Engineer: The target is a bacterial HIT domain-containing protein, with this sequence: MIFENKLVVVEIEPSEIPWIKVFSKRKVKEFSECTVAEKLEIFRVIDIIEKRMISYFNADKINIASFGNLLPQVHWHVMARFETDSYFPEPMWGEKQRQASLDLPSFKVFFKELGECL

The starting minibinder is: RPARELSPADAEYARSQGVDPDTVRDAIARAPAEFSDEIYPYPQPDGSVFIVDDDGNEITFPPR

In silico complex, binder last:
């Protein structure tokens, strides 16, 4: 866990790419069941994560998605994508396109600094 | 985040939306007394500041 307040929980998804999940703290099944505060807090945190991923990793694109079929609690994925990553231009759940070896700055440092800024 | 103060993250978010952090601080200070100590400010691109607390109380301060 990187960060937590009354509205959201921010967690790391282990991956070759920088990948973060933003959860509603309250066990809410569908996004429309979130309060206005919960929705706005989720999107404030997503906005910050995106900007920091771009500046720190020089990502080619940020992917943002919300599913929930396996864990039916509202959560949003924020992923830094690179044209050279293993899946680009497919989503991370799609068909692998290559065997990548990404040369990226420290994830540990990024996640620590991010948690201090949320 | 601090209940009555604008956190560094909230100040940076305000700037990213084109809103002076002092405008957000003023809005927090003007929140009615019945608001809880956990106040969440959301500066908007039009310059307004939407404030909500843990109890669901809401208020919007219009752009300057």
């Amino acid at each position: 866990m990187i960060f937590e307040n009354k509205l959201v929980v921010v967690e790391i998804e282990p991956s070759e790419i920088p990948w973060i999940k933003v959860f509603s703290k309250r066990k809410v099944k569908e996004f429309s069941e979130c309060t206005v505060a919960e929705k706005l807090e989720i999107f404030r945190v997503i906005d910050i994560i995106e900007k920091r991923m771009i500046s720190y990793f020089n990502a080619d694109k940020i992917n943002i998605a919300s599913f929930g079929n396996l864990l039916p609690q509202v959560h949003w994925h924020v992923m830094a994508r690179f044209e050279t990553d293993s899946y680009f231009p497919e989503p991370m759940w799609g068909e692998k396109q290559r065997q990548a070896s990404l040369d990226l700055p420290s994830f540990k440092v990024f996640f620590k600094e991010l948690g201090e800024c949320l | 985040r601090p209940a009555r103060e604008l956190s560094p993250a909230d100040a940076e978010y305000a700037r990213s939306q084109g809103v002076d952090p002092d405008t957000v601080r003023d809005a927090i200070a003007r929140a009615p007394a019945e608001f809880s100590d956990e106040i969440y400010p959301y500066p908007q691109p039009d310059g307004s500041v939407f404030i909500v607390d843990d109890d669901g109380n809401e208020i919007t301060f219009p752009p300057r």

Analyst: The structures and binding effects here are all model predictions, so experiments might show something different.

Engineer: The first step is F50Y, in the binder's second strand. Does that make binding weaker or stronger?

Analyst: Weaker, by prediction. F50 rests against the target's V36 and L40, while the tyrosine variant has no reliable placement on the target. A hydroxyl may be unwelcome beside these nonpolar side chains. The template, meaning the best design so far, remains the starting sequence.

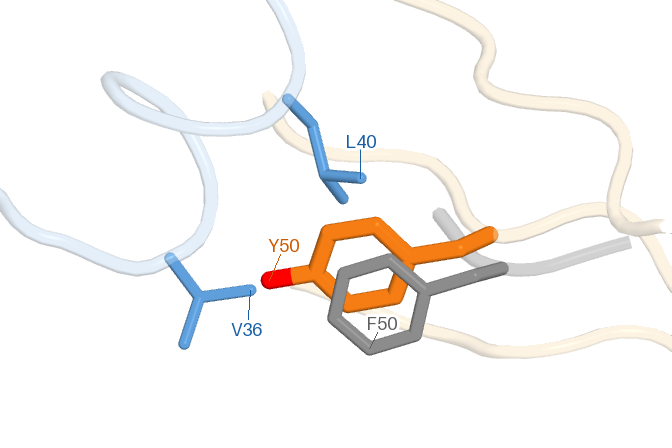
F50Y beside the target's V36 and L40, with the old side chain in gray, the new one in orange and target residues in blue. Only one of the repeated predictions is pictured each time, with dashes for its possible hydrogen bonds; a bond that most other predictions lack is treated as absent in the text.

Engineer: Can A9N, in the binder's first helix, out-bind the template?

Analyst: Yes, it is predicted to. A9 only packs against the target's L118. Asparagine packs against C117 and L118 and hydrogen bonds to the backbone of E116 and L118, so its short amide seems well suited to the end of the target chain. Elsewhere, the binder's Y13 gains contact with I48 and its Q17 hydrogen bonds to D47, though its D10 loses a salt bridge to R44. A9N joins the template.

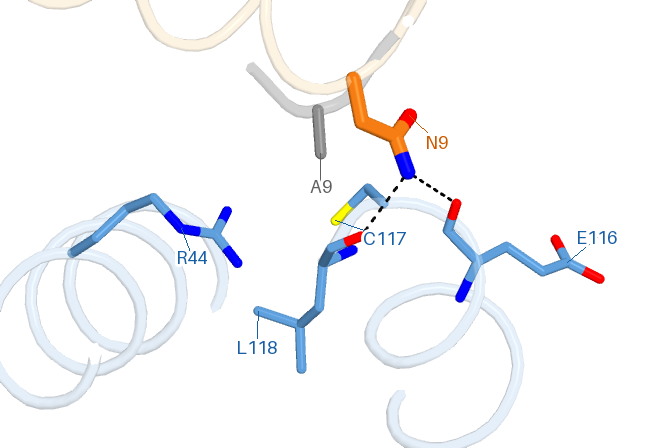
A9N with the target's R44, E116, C117 and L118.

Engineer: Will Y42D, in the first strand, let the binder engage the target more strongly?

Analyst: No, far less strongly in the model. Y42 lies against the target's L40, E41 and R44 and hydrogen bonds to E41. With aspartate, no dependable complex emerges. The likely trouble is losing a broad ring while bringing a negative charge near E41. Y42 stays.

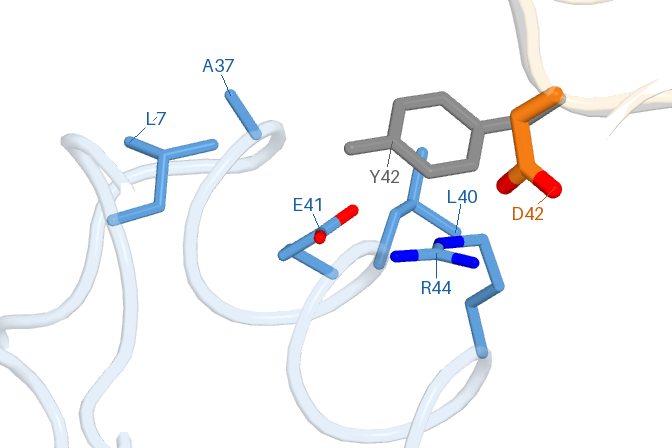
Y42D laid onto the earlier design's pose, with the target's L7, A37, L40, E41 and R44.

Engineer: Up, down or flat: binding after N9I, in the first helix?

Analyst: Sharply down, as computed. The isoleucine variant cannot be placed with confidence. Its side chain has no way to repeat asparagine's hydrogen bonds to the target backbone at E116 and L118, and its branched shape may also fit poorly there. The template keeps N9.

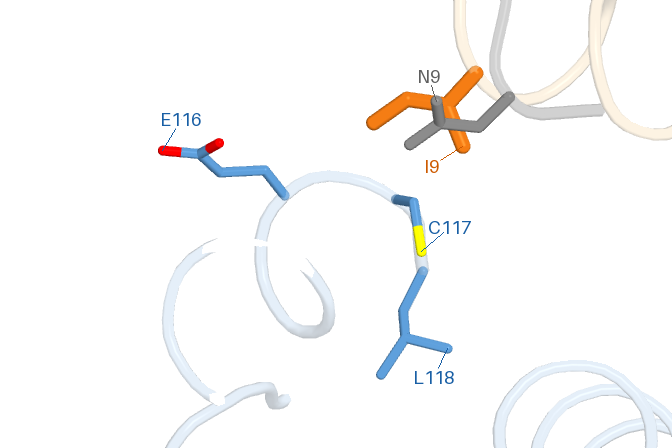
N9I with the target's E116, C117 and L118.

Engineer: Would V52A, in the second strand, be worth keeping?

Analyst: Yes, predicted binding improves with it. Valine packs against the target's A37, which alanine only grazes. The binder's F50 now reaches A37, so the smaller neighbor may let that ring settle closer. At the target's K6, the binder's D54 trades a salt bridge for packing, and its E38 loses both kinds of contact. These shifts don't clearly explain the gain, but A52 is carried forward.

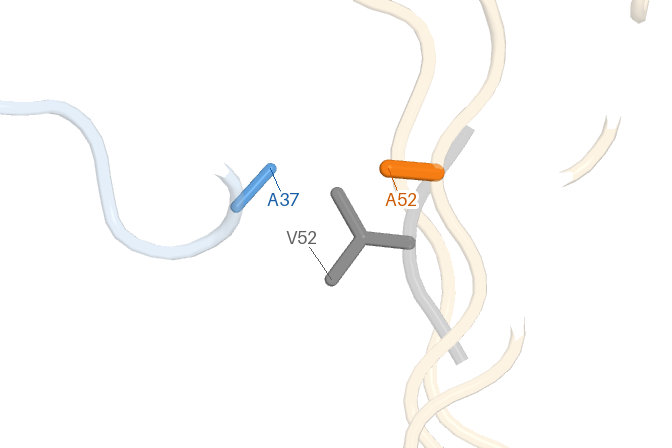
V52A next to the target's A37.

Engineer: With A52 in the template, what's the binding verdict on F50Y?

Analyst: Unfavorable, with weaker predicted binding. This time tyrosine has a defined position, covering the target's V36, A37 and L40 just as phenylalanine does, and the binder's D54 regains its salt bridge to K6. The hydroxyl finds no hydrogen bond to the target, so it plausibly gives up water for nothing in return. F50 stays.

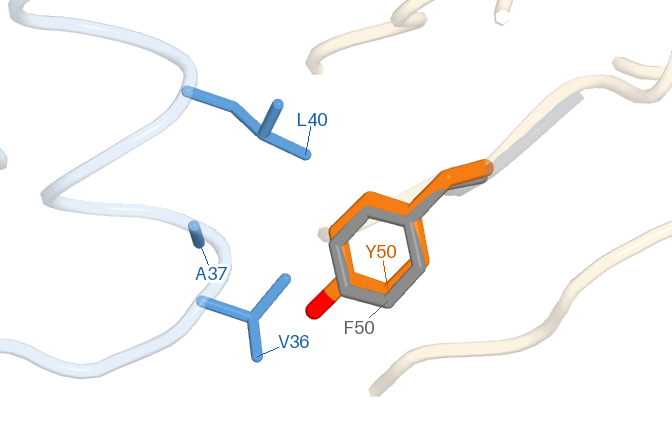
F50Y against the target's V36, A37 and L40.

Engineer: Weaker or stronger: the binder with N9A, restoring the original residue in the first helix?

Analyst: Weaker, the model says. In the current template, N9 hydrogen bonds to the target backbone at E116, C117 and L118. Alanine loses those bonds and only brushes C117 and L118. The binder's Y13 picks up contact with D47, evidently too little to compensate, and N9 is retained.

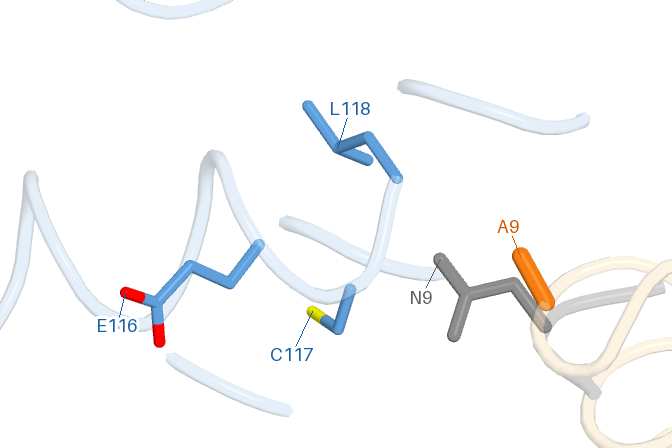
N9A with the target's E116, C117 and L118.

Engineer: Can N9E, at the same position, beat the template?

Analyst: No, it is predicted to fall far short, with no trustworthy bound arrangement. Glutamate is longer and charged, and unlike asparagine's amide, it cannot donate hydrogen bonds to backbone oxygens. The target's E116 may repel it too. Being polar is apparently not enough, so N9 remains.

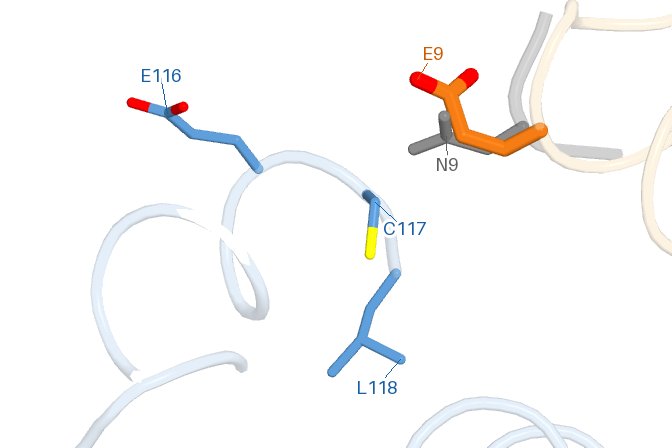
N9E with the target's E116, C117 and L118.

Engineer: Will D54N, in a binder loop, give a stronger hold on the target?

Analyst: No, a weaker one is expected. D54 packs against the target's K6 and makes a backbone hydrogen bond with it. Asparagine keeps only the packing. The replacement also removes a negative charge beside a lysine, which could matter even though this template shows no salt bridge there. D54 stays.

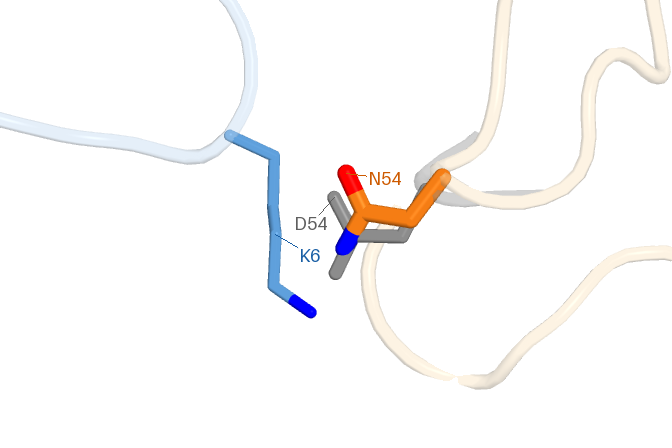
D54N beside the target's K6.

Engineer: Does binding go up, down or stay flat after Y42A, in the first strand?

Analyst: Down, by a large predicted margin. Alanine still touches the target's L40 but loses tyrosine's packing and hydrogen bond with E41. The binder's Q17 also loses its bond to D47. New contacts from the binder's Y13 to D47, and from its E38 and D54 to K6, don't make up the loss. Since alanine adds no charge, the missing tyrosine itself appears costly. We keep Y42.

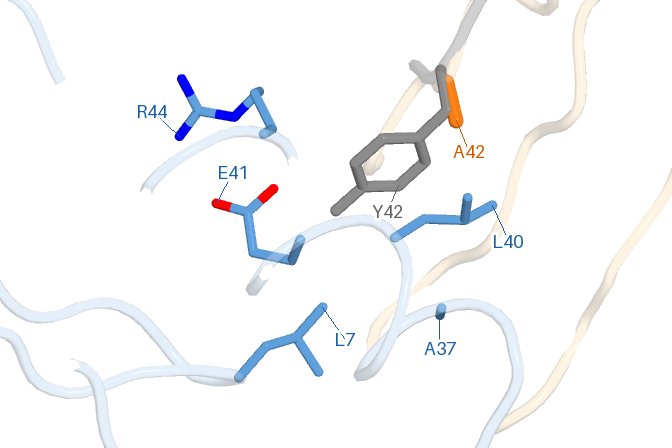
Y42A with the target's L7, A37, L40, E41 and R44.

Engineer: If E58R were adopted in the third strand, would it be worth keeping?

Analyst: No, modelled binding declines steeply. E58 makes only glancing contact with the target's A37, yet the arginine variant has no convincing position on the target. The contacts don't explain so large an effect. Reversing the charge might disturb the binder itself, but that is a guess. E58 stays.

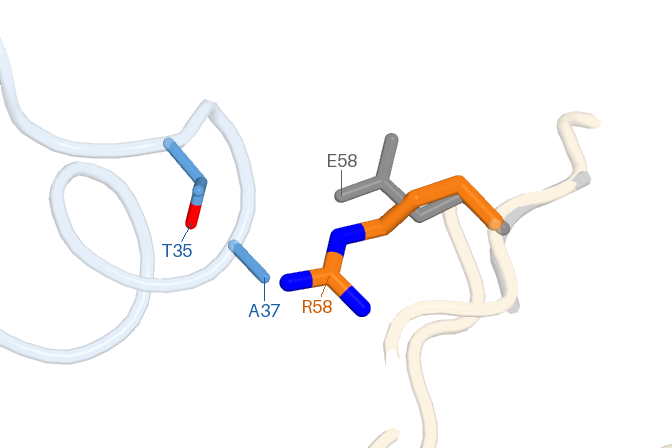
E58R laid onto the earlier design's pose, with the target's T35 and A37.

Engineer: What's the verdict on Y13K, in the first helix?

Analyst: Unfavorable, with much weaker predicted binding. Y13 lies against the target's R44 and I48, and with lysine the placement becomes uncertain. A flat ring can cover both arginine and a nonpolar neighbor, whereas lysine offers a thin, flexible chain and a positive charge that R44 probably repels. The template keeps Y13.

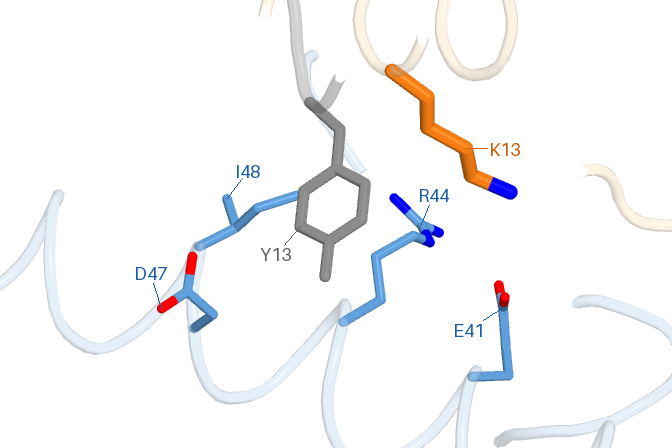
Y13K with the target's E41, R44, D47 and I48.

Engineer: Weaker or stronger with Y42M, in the first strand?

Analyst: Far weaker, as computed, and without a reliable bound structure. Methionine is sizable and hydrophobic, but lacks the ring that lies on the target's L40 and E41 and the hydroxyl that can bond to E41. Nonpolar bulk alone seems insufficient, and Y42 remains.

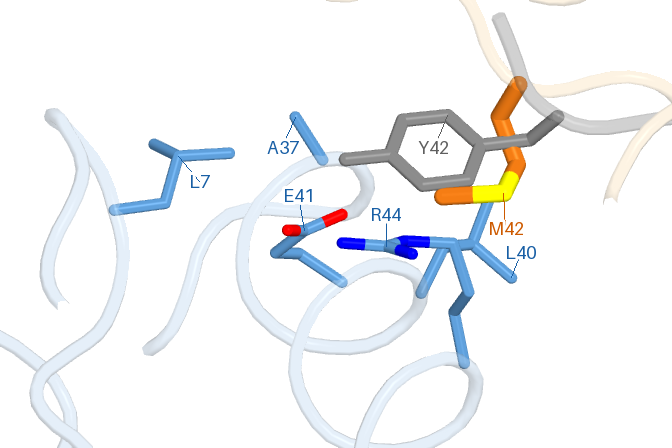
Y42M with the target's L7, A37, L40, E41 and R44.

Engineer: Can D10Y, in the first helix, out-bind the template?

Analyst: Yes, in the prediction it can. D10 hardly reaches the target's R44, having lost its salt bridge when N9 arrived. Tyrosine packs against R44 and hydrogen bonds to both E41 and R44. Its length and its hydroxyl, which can both donate and accept, appear to suit this oppositely charged pair. D10Y enters the template.

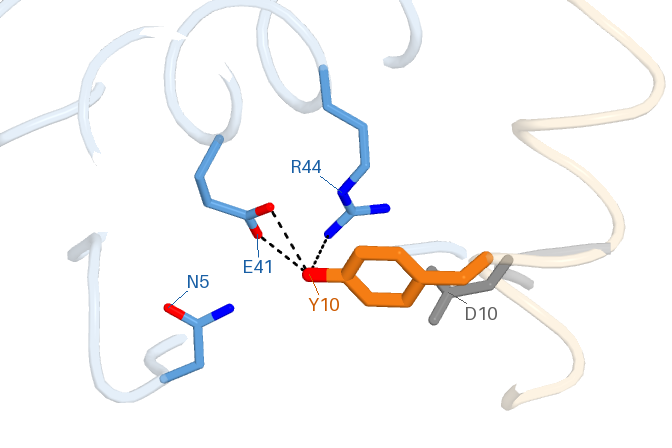
D10Y with the target's N5, E41 and R44.

Engineer: Will Y10S, at that same position, engage the target more strongly?

Analyst: No, much less strongly by prediction, and the binder's position becomes doubtful. Serine has a hydroxyl too, but probably holds it too near the backbone to span the target's E41 and R44, and it has no ring to pack on R44. That may not be the whole story, since aspartate gave a defined complex with little contact. Y10 stays.

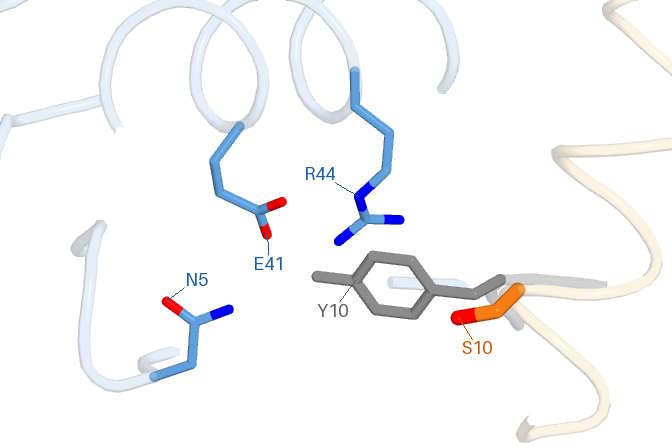
Y10S with the target's N5, E41 and R44.

Engineer: Up, down or flat after Y40M, in the first strand?

Analyst: Down, in the model. Both tyrosine and methionine pack against the target's L7, so the contacts alone don't account for the difference. The rigid ring may cover the leucine better or support the strand better. Y40 is retained.

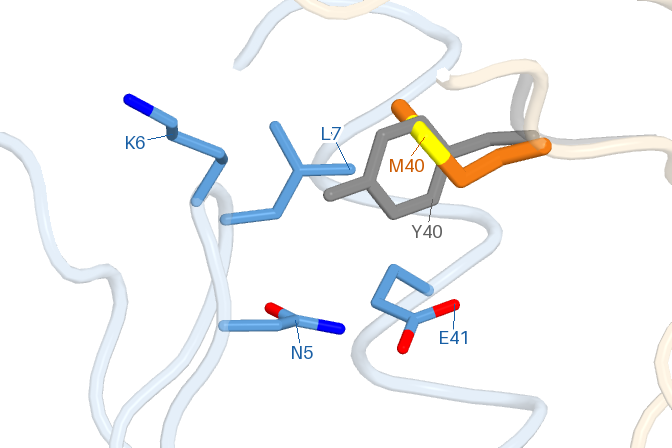
Y40M with the target's N5, K6, L7 and E41.

Engineer: Would Y42I, along the same strand, be worth adopting?

Analyst: No, predicted binding drops a long way. Isoleucine keeps the packing on the target's L40 and E41 but loses the hydrogen bond to E41 and the contact with R44. The binder's E38 gains a salt bridge to K6 and its Y40 touches N5, without rescuing it. Tyrosine's reach and hydroxyl both plausibly matter, though these replacements don't separate the two. Y42 stays.

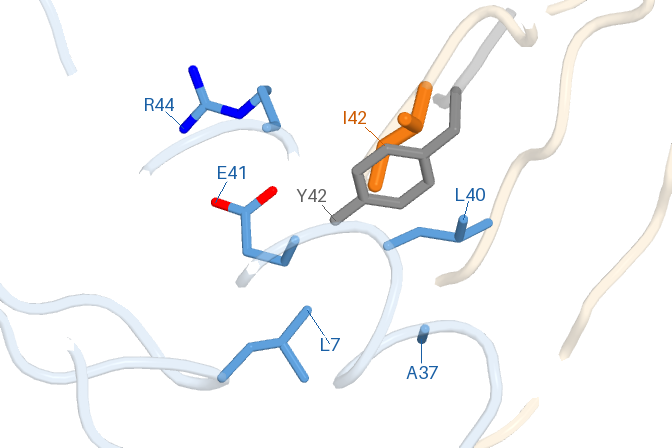
Y42I with the target's L7, A37, L40, E41 and R44.

Engineer: Which design is best overall?

Analyst: The one carrying A9N, D10Y and V52A. It is predicted to bind far better than the start, and its interface is modelled with confidence. Its sequence is: RPARELSPNYAEYARSQGVDPDTVRDAIARAPAEFSDEIYPYPQPDGSVFIADDDGNEITFPPR

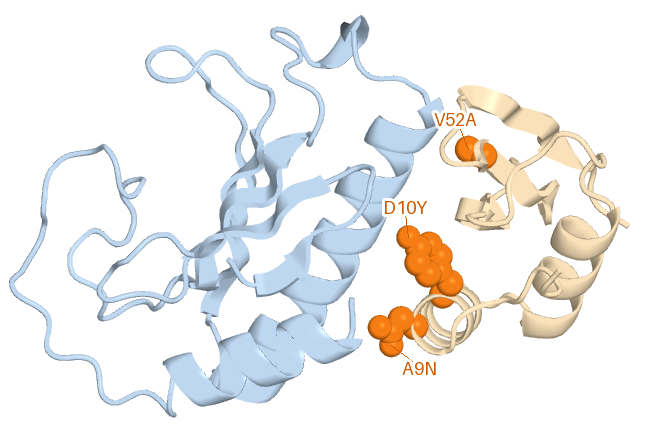
The whole final complex, with the target in pale blue, the binder in pale orange and the side chains that differ from the start as orange spheres.

Engineer: So what does this target want from a binder?

Analyst: The predictions favor aromatic side chains along the target helix running from V36 to I48. Its charged E41 and R44 suit tyrosines at binder positions 10 and 42, which combine packing with hydrogen bonds. The binder's Y13 covers R44, D47 and I48, with its Q17 bonding to D47. The nonpolar V36, A37 and L40 prefer phenylalanine at binder position 50, alongside a small alanine at 52.

At the edges, the target's terminal backbone favors a short hydrogen bond donor, asparagine, at binder position 9. The target's L7 prefers tyrosine to methionine at position 40, and its K6 prefers aspartate to asparagine at 54.

The predictions argue most strongly against aspartate or nonaromatic hydrophobic residues at binder position 42, isoleucine or glutamate at 9, serine at 10, lysine at 13 and arginine at 58. An added hydroxyl at 50 carries a smaller predicted cost, but is also best avoided.